Mutations in a minibinder against a bacterial DUF433 domain-containing protein

Target sequence: MPAVQTGYEHISLDDRKVPIIAGTTMKVVELVQEKIAYGWSAEELHFQHPSLTLGQIYSALAYYADHHDEFDGKIEKVMESVDAMRRSAGPSPLLQRLKAKGLL

Starting binder, 92 residues: MSEEELLEKLKKMVKLLLDFLPPDLRKIFEQVAEDADVKDFLDLFFFFYEYFRSKGMKKEAVKVLPSIFKFRKEAKEFGGDYSEIFKFIDDQ

Computed backbone of the complex, before any changes:
Amino acid sequence: MPAVQTGYEHISLDDRKVPIIAGTTMKVVELVQEKIAYGWSAEELHFQHPSLTLGQIYSALAYYADHHDEFDGKIEKVMESVDAMRRSAGPSPLLQRLKAKGLL
Amino acid sequence: MSEEELLEKLKKMVKLLLDFLPPDLRKIFEQVAEDADVKDFLDLFFFFYEYFRSKGMKKEAVKVLPSIFKFRKEAKEFGGDYSEIFKFIDDQ
């Protein structure tokens, strides 16, 4: 799989130009989303991903900080994809059960 | 990881999202999560996502996405086939 250097030792671009942690399948955006959602520090991210080193994690966070607007755009595209999929999906079985019980 | 360990992780993920719900819904979904099977958690995460989107709570909707990704990575072994959904997400 070809990888493109980014100037960040542990960060490369995959064949679709997606920033990843080099030598893994971990996308930088995956770590960033966890940091944003859970408020996790780099050490907590390391605890949650023991196969990664702190160096890899800090490099991903630094790459995100330097490319913040690009990552915001990627997150928006993910949300658009989820919205589209949910519009085409059938009714939620759990939600239907809750409505039938009068809880919603 | 065992199904029981996964279930506890999923409950913890739901707990992180409950604070963003109004009190009546928080009470309902706290109990729903306590009684849920693993396969119910994807429906729960999509409910939270769609609720936050419907209220214009974009930042809160973004906070649901890691739970959906983690469910995909960790619940795959327990019989869910969500490959079509996650294929679109993985391409972003």

All structures were modelled, and every effect on binding is a prediction rather than a measurement.

1. Asp40Glu + Asp43Ser + Tyr49Phe was made on the starting binder, the first template. On the target, Asp40 had formed a salt bridge with Arg97, Asp43 had hydrogen-bonded to Ser92 and the Leu94 backbone, and Tyr49 had lain against Met79, Val82 and Asp83, with hydrogen bonds to Asp83 and the Met79 backbone. Engineered into the template, these mutations loosened predicted binding. No reliable pose emerged, so lost hydrogen bonds were only a possible explanation.

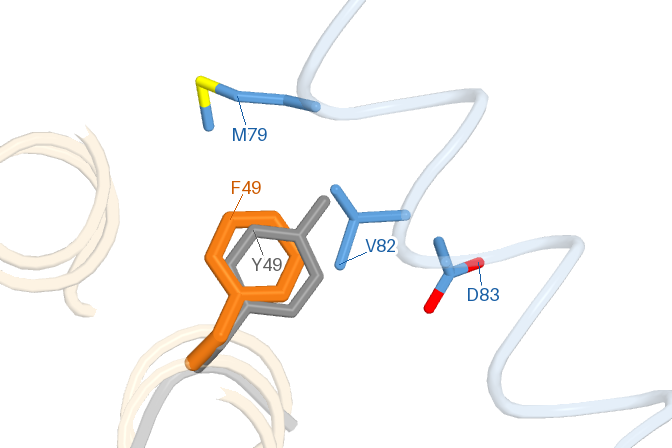
Tyr49Phe beside target Met79, Val82 and Asp83, with the old side chain gray, the new one orange and target residues blue. Only one of the repeated predictions is pictured each time, with dashes for its possible hydrogen bonds; some don't hold up in repeat predictions, and the text doesn't count them.

2. Val62Leu changed a fourth-helix residue that had rested on target Ile75 and Met79. The mutant's modelled grip was tighter than before, and it became the template. Leu62 touched only Met79, while binder Phe88 gained target Val78 and binder Lys70 lost its salt bridge to Glu34. The longer side chain may have reseated the binder, though the contacts gave no clear reason for the gain.

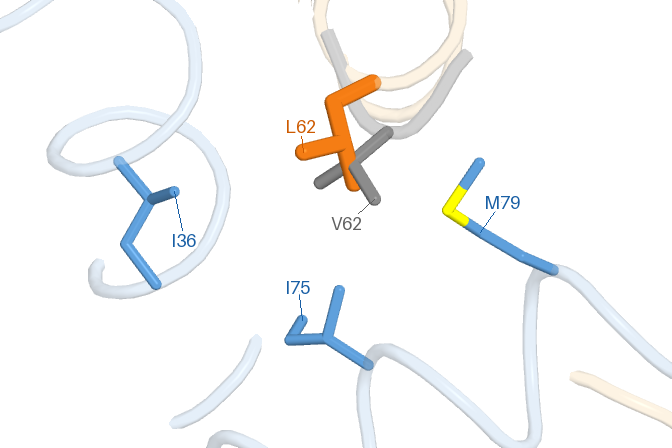
Val62Leu with target Ile36, Ile75 and Met79.

3. Phe46Glu + Arg53Tyr + Lys63Met altered the third and fourth helices. Phe46 had covered target Val82, Met85 and Arg86, Arg53 had touched Met79 and paired with Asp83, and Lys63 had met Ala37 and Tyr38. The mutant was predicted to come out far behind the template. Its placement on the target was uncertain. A carboxylate against a largely nonpolar patch could have been costly, but no single mutation could be blamed.

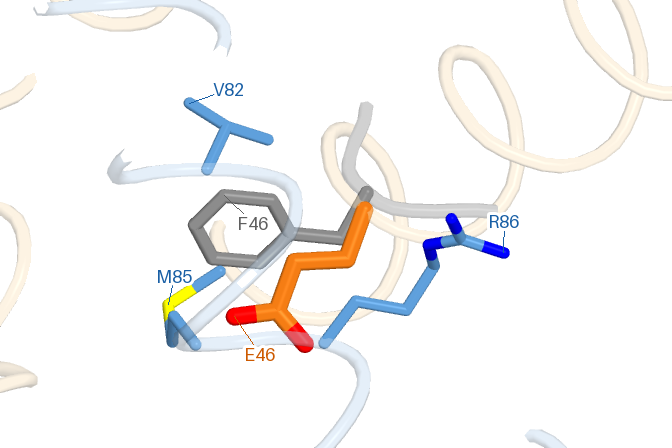
Phe46Glu with target Val82, Met85 and Arg86.

4. Ile89Glu replaced a fifth-helix residue whose backbone had hydrogen-bonded to target Lys27. Affinity was estimated to be lower than the template's. Glu89 only grazed Lys27, and binder Asp90 and Gln92 lost backbone hydrogen bonds to target Lys27 and Lys74. A charge in place of the hydrophobic side chain probably unsettled the binder's C-terminal end.

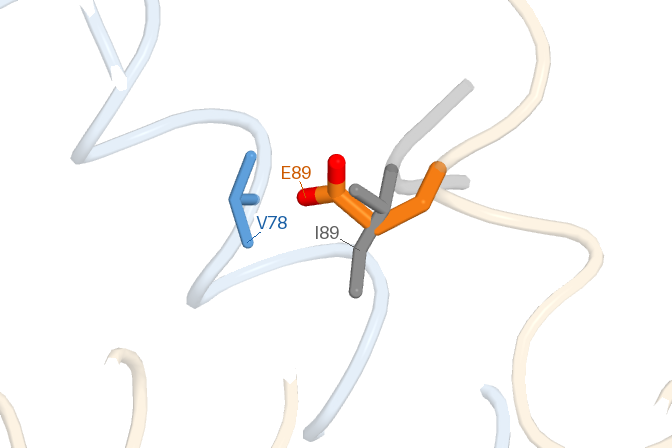
Ile89Glu with target Val78.

5. Leu25Arg + Phe47Met + Gln92Ser spanned the binder. Leu25 had brushed target Leu104, Phe47 had leaned on Leu95, and the terminal Gln92 had touched Val78 and made a backbone hydrogen bond with Lys74. The modelled complex was likely looser than with the template. Arg25 found no lasting partner, Met47 shifted to Leu94 and Leu98, and Ser92 hardly reached the target. Binder Phe29 and Leu44 lost contacts with target Leu98 and Leu94, suggesting a disturbed hydrophobic cluster.

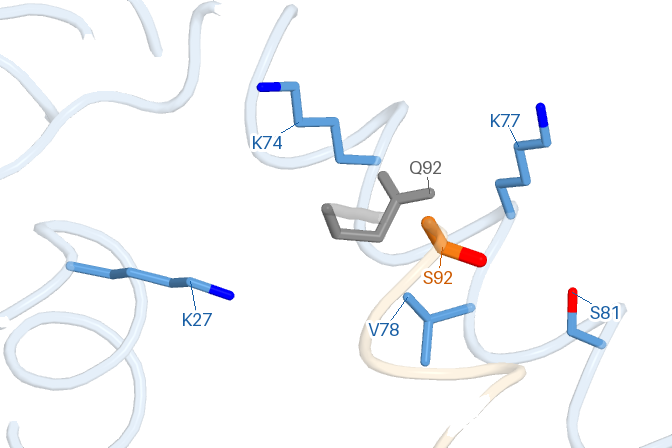
Gln92Ser with target Lys27, Lys74, Lys77, Val78 and Ser81.

6. Phe47Ile + Arg53His + Gln92Tyr revisited three positions, where Phe47 had met target Leu95, Arg53 had met Met79 and Asp83, and Gln92 had met Lys74 and Val78. The combination hurt predicted binding. Ile47 touched Leu94 and Leu95, and Tyr92 reached Val29, Lys74 and Ile75, but His53 held nothing consistently. Losing the Arg53 salt bridge, along with binder Tyr49's hydrogen bond to target Asp83, may have outweighed the new packing.

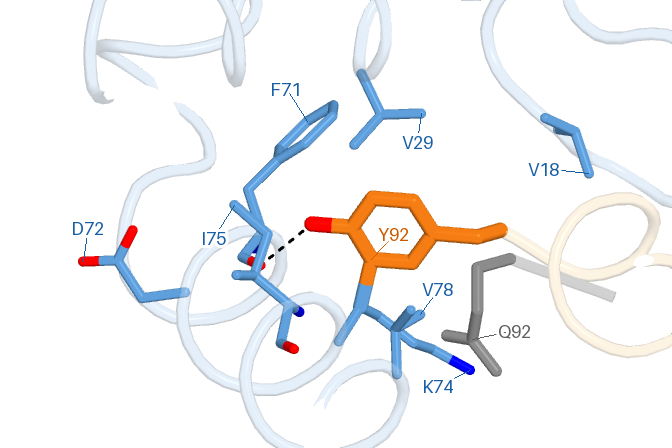
Gln92Tyr among target residues including Val29, Lys74, Ile75 and Val78.

7. Asp24Lys reversed a charge in the second helix, at a position with no persistent target contact. In the template, this mutation weakened computed binding. Lys24 also stayed clear of the target, while binder Ile28 lost target Leu104. The contacts explained little, although the target's nearby Arg97 and other basic residues might have disfavored added positive charge.

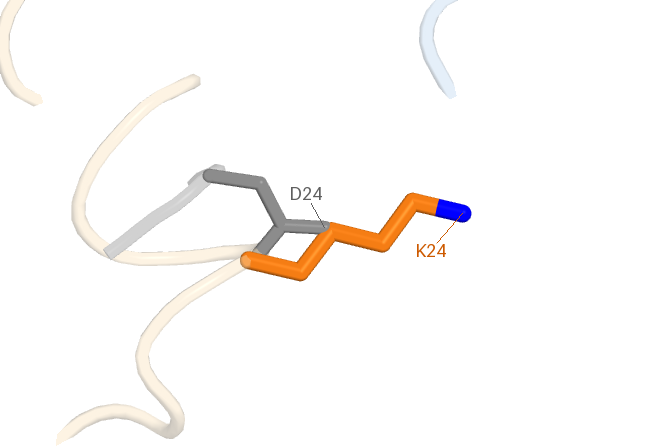
Asp24Lys, with no target residue close enough to be drawn.

8. Leu25Ile + Pro66Lys changed the second and fourth helices. Leu25 had scarcely met target Leu104, whereas Pro66 had sat against Gln33, Glu34, Ala37 and Tyr38. The mutant's predicted grip was firmer, and it became the template. Ile25 made no stable contact, but Lys66 hydrogen-bonded to Gln33 and, through a backbone bond, to Tyr38. Binder Arg53 also gained a salt bridge to target Glu76. Removing a proline from a helix plausibly helped, though neither mutation was tested alone.

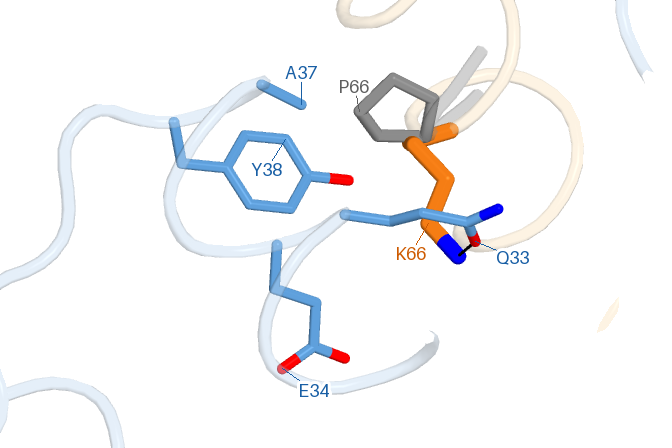
Pro66Lys with target Gln33, Glu34, Ala37 and Tyr38.

9. Ile28Thr + Gln92Asn altered Ile28, which had touched target Leu103, and Gln92, which in this template had a backbone hydrogen bond to Lys27. The mutant was expected to come out about level with the template and was not carried forward. Thr28 kept Leu103, Asn92 only skimmed the target, and binder Ile89 gained target Val82. Both positions seemed to tolerate these modest changes, unless their effects cancelled.

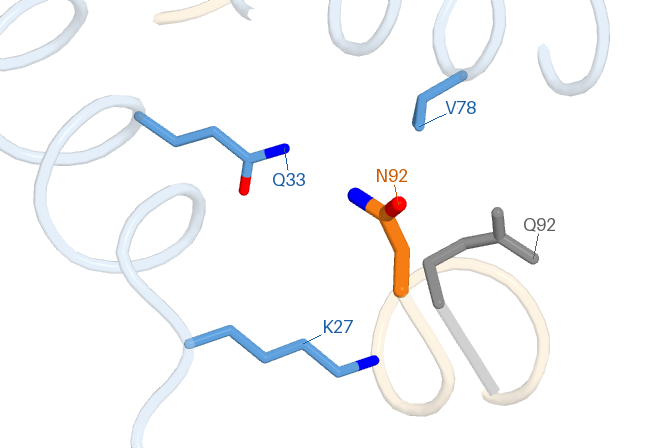
Gln92Asn with target Lys27, Gln33 and Val78.

10. Asp43Glu lengthened a third-helix side chain that had hydrogen-bonded to target Ser92 and the Leu94 backbone. Estimated affinity fell below the template's. Glu43 still rested on Leu94 but made neither hydrogen bond, and binder Phe29 lost target Leu95 and Leu104. Aspartate's reach apparently suited the backbone at the start of this target helix, so keeping the charge was not enough.

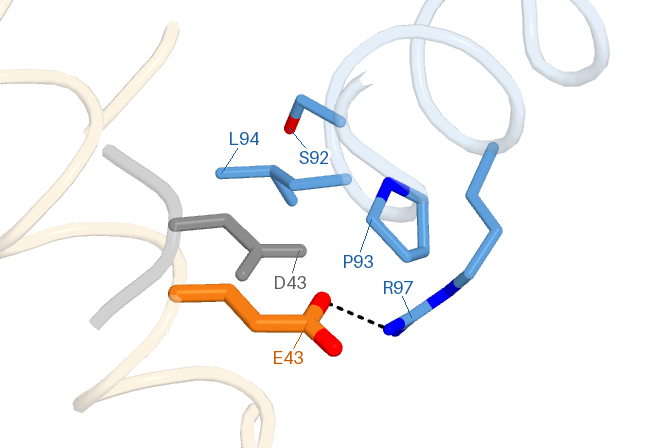
Asp43Glu with target Ser92, Pro93, Leu94 and Arg97.

11. Lys63Gln removed a charge from a fourth-helix residue that had lain against target Ala37. The predicted complex was likely looser than with the template. Gln63 kept Ala37 and added Tyr38, so the contacts did not account for the decline.

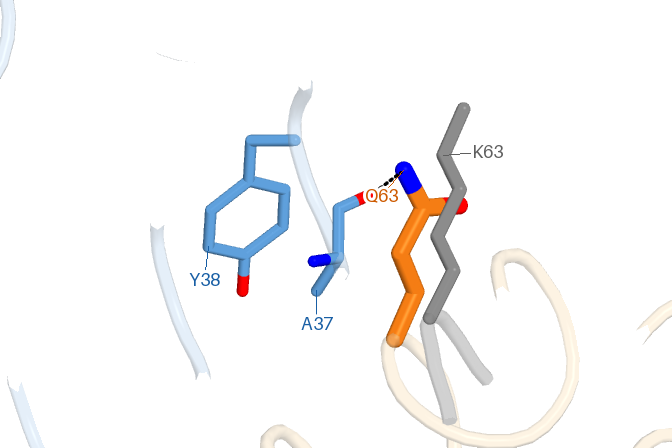
Lys63Gln with target Ala37 and Tyr38.

12. Asp40Leu replaced a third-helix residue that had touched target Leu94 and formed a salt bridge with Arg97. It hurt modelled binding. Leu40 retained Leu94 but could not pair with Arg97, and binder Phe29 lost target Leu95. A nonpolar side chain apparently did not repay the lost charge pair.

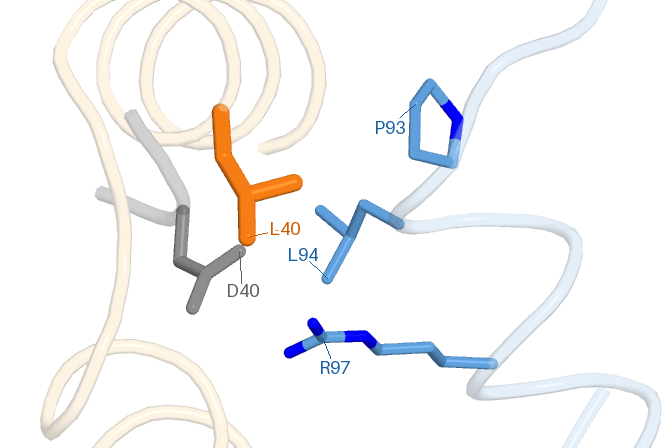
Asp40Leu with target Pro93, Leu94 and Arg97.

13. Arg53Trp + Lys63Gln + Lys66Leu exchanged three basic residues. Arg53 had paired with target Glu76 and Asp83 and touched Met79, Lys63 had touched Ala37, and Lys66 had engaged Gln33, Ala37 and Tyr38. Built into the template, these mutations greatly tightened predicted binding, and the mutant became the new template. Trp53 spread across Met79, Glu80 and Asp83, Gln63 hydrogen-bonded to the Ala37 backbone, and Leu66 lay against Gln33, Glu34 and Tyr38. Nonpolar packing may have been worth more than the exposed polar bonds it replaced. Since Lys63Gln alone had been unfavorable, the gain probably came from the other two mutations or from the combination.

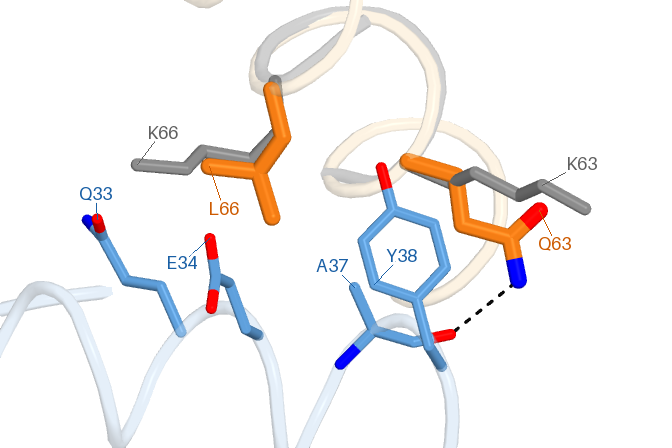
Lys66Leu and Lys63Gln with target Gln33, Glu34, Ala37 and Tyr38.

14. Ser83Met changed a fifth-helix residue that had no regular contact with the target. The mutant's computed grip was tighter than before, and it became the template. Met83 made no lasting contact either, leaving the gain unexplained. Methionine favors helices more than serine does and may have steadied this one.

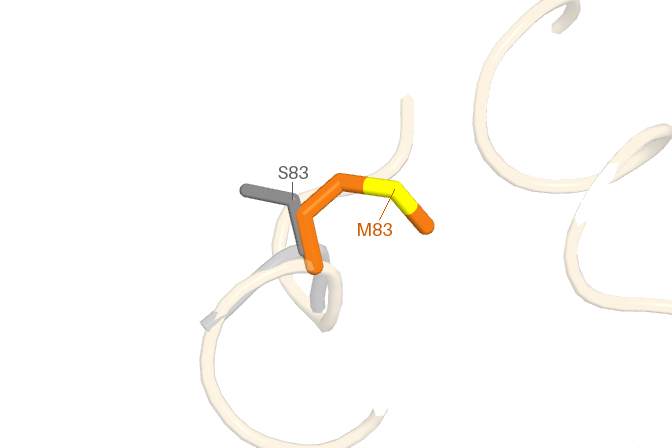
Ser83Met, with no target residue near enough to be shown.

15. Ile85Leu swapped isomers in the fifth helix, where Ile85 had nestled against target Val82, Met85 and Arg86. The mutant was predicted to fall far behind the template. Leu85 kept none of these contacts. With size and hydrophobicity unchanged, the fit probably depended on isoleucine's branching close to the backbone.

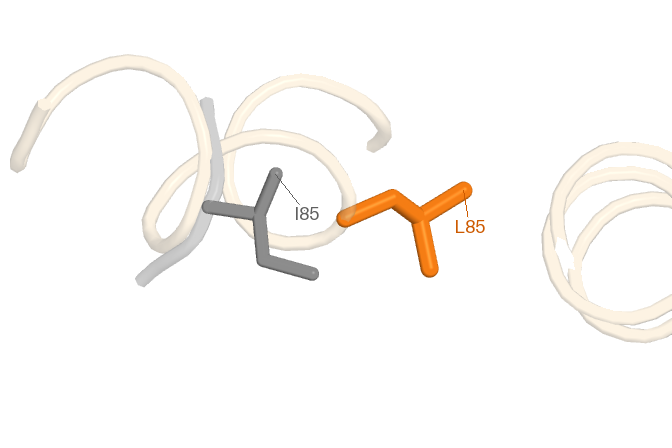
Ile85Leu with the old binder laid onto the new pose and no target residue close enough to be drawn.

16. Phe46Leu + Phe88Trp + Gln92His altered three interface residues. Phe46 had touched target Arg86, Phe88 had covered Val78, Ser81, Val82 and Met85, and Gln92 had met Lys74 and Val78. Affinity was estimated to be far lower than the template's. Leu46 kept Arg86, but Trp88 lost both valines and His92 disengaged. Binder Asp90 and Asp91 lost backbone hydrogen bonds to target Lys27 and Arg16, and binder Glu50 came close to the like-charged target Asp83. The bulkier ring may have displaced the fifth helix, but its effect was not isolated.

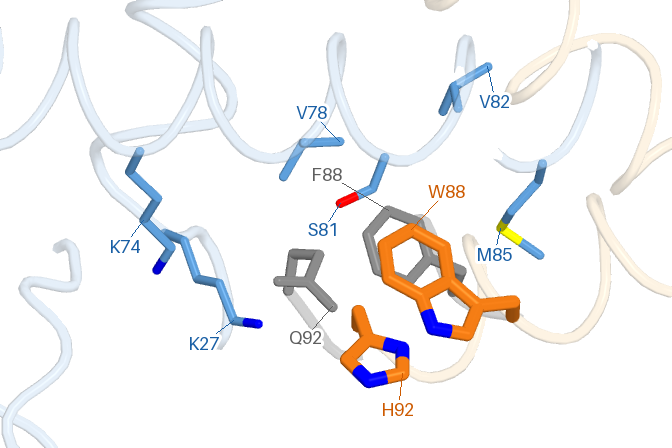
Phe88Trp and Gln92His with target Lys27, Lys74, Val78, Ser81, Val82 and Met85.

The best design was mutant 14, which carried Leu25Ile + Arg53Trp + Val62Leu + Lys63Gln + Pro66Leu + Ser83Met. It had a confidently modelled interface and was predicted to bind far better than the starting binder.

Final binder: MSEEELLEKLKKMVKLLLDFLPPDIRKIFEQVAEDADVKDFLDLFFFFYEYFWSKGMKKEALQVLLSIFKFRKEAKEFGGDYMEIFKFIDDQ

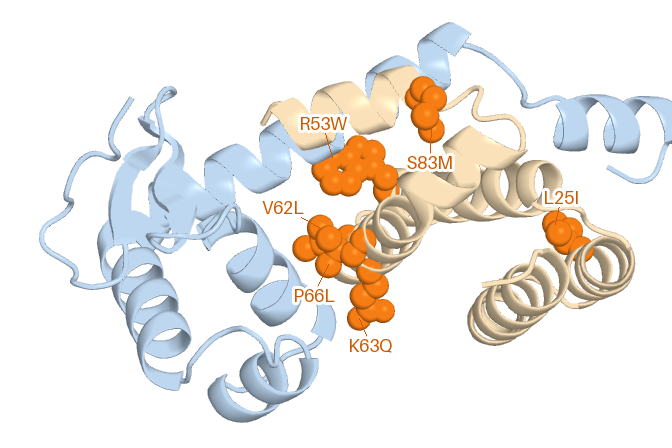
The whole final complex, with the target pale blue, the binder pale orange and side chains that differ from the start as orange spheres.

The predictions favored close nonpolar packing over three parts of the target. Along the target helix from Ile75 to Arg86, they favored binder Leu62 and Ile85, with aromatic rings at 46, 49, 53 and 88, although those rings were varied only in combinations. Against target Gln33 to Tyr38, the best design used Leu62 and Leu66, with Gln63 favored only alongside Trp53 and Leu66. Over the target's leucines from Leu94 to Leu104, it kept hydrophobic binder residues at 28, 29, 32, 44 and 47. Among polar contacts, the predictions favored an acid at binder position 40 for target Arg97 and the short Asp43 for the Leu94 backbone. They disfavored added charge at binder position 89, lysine at 24, and even the conservative swaps Asp43Glu and Ile85Leu, where exact shape appeared to matter.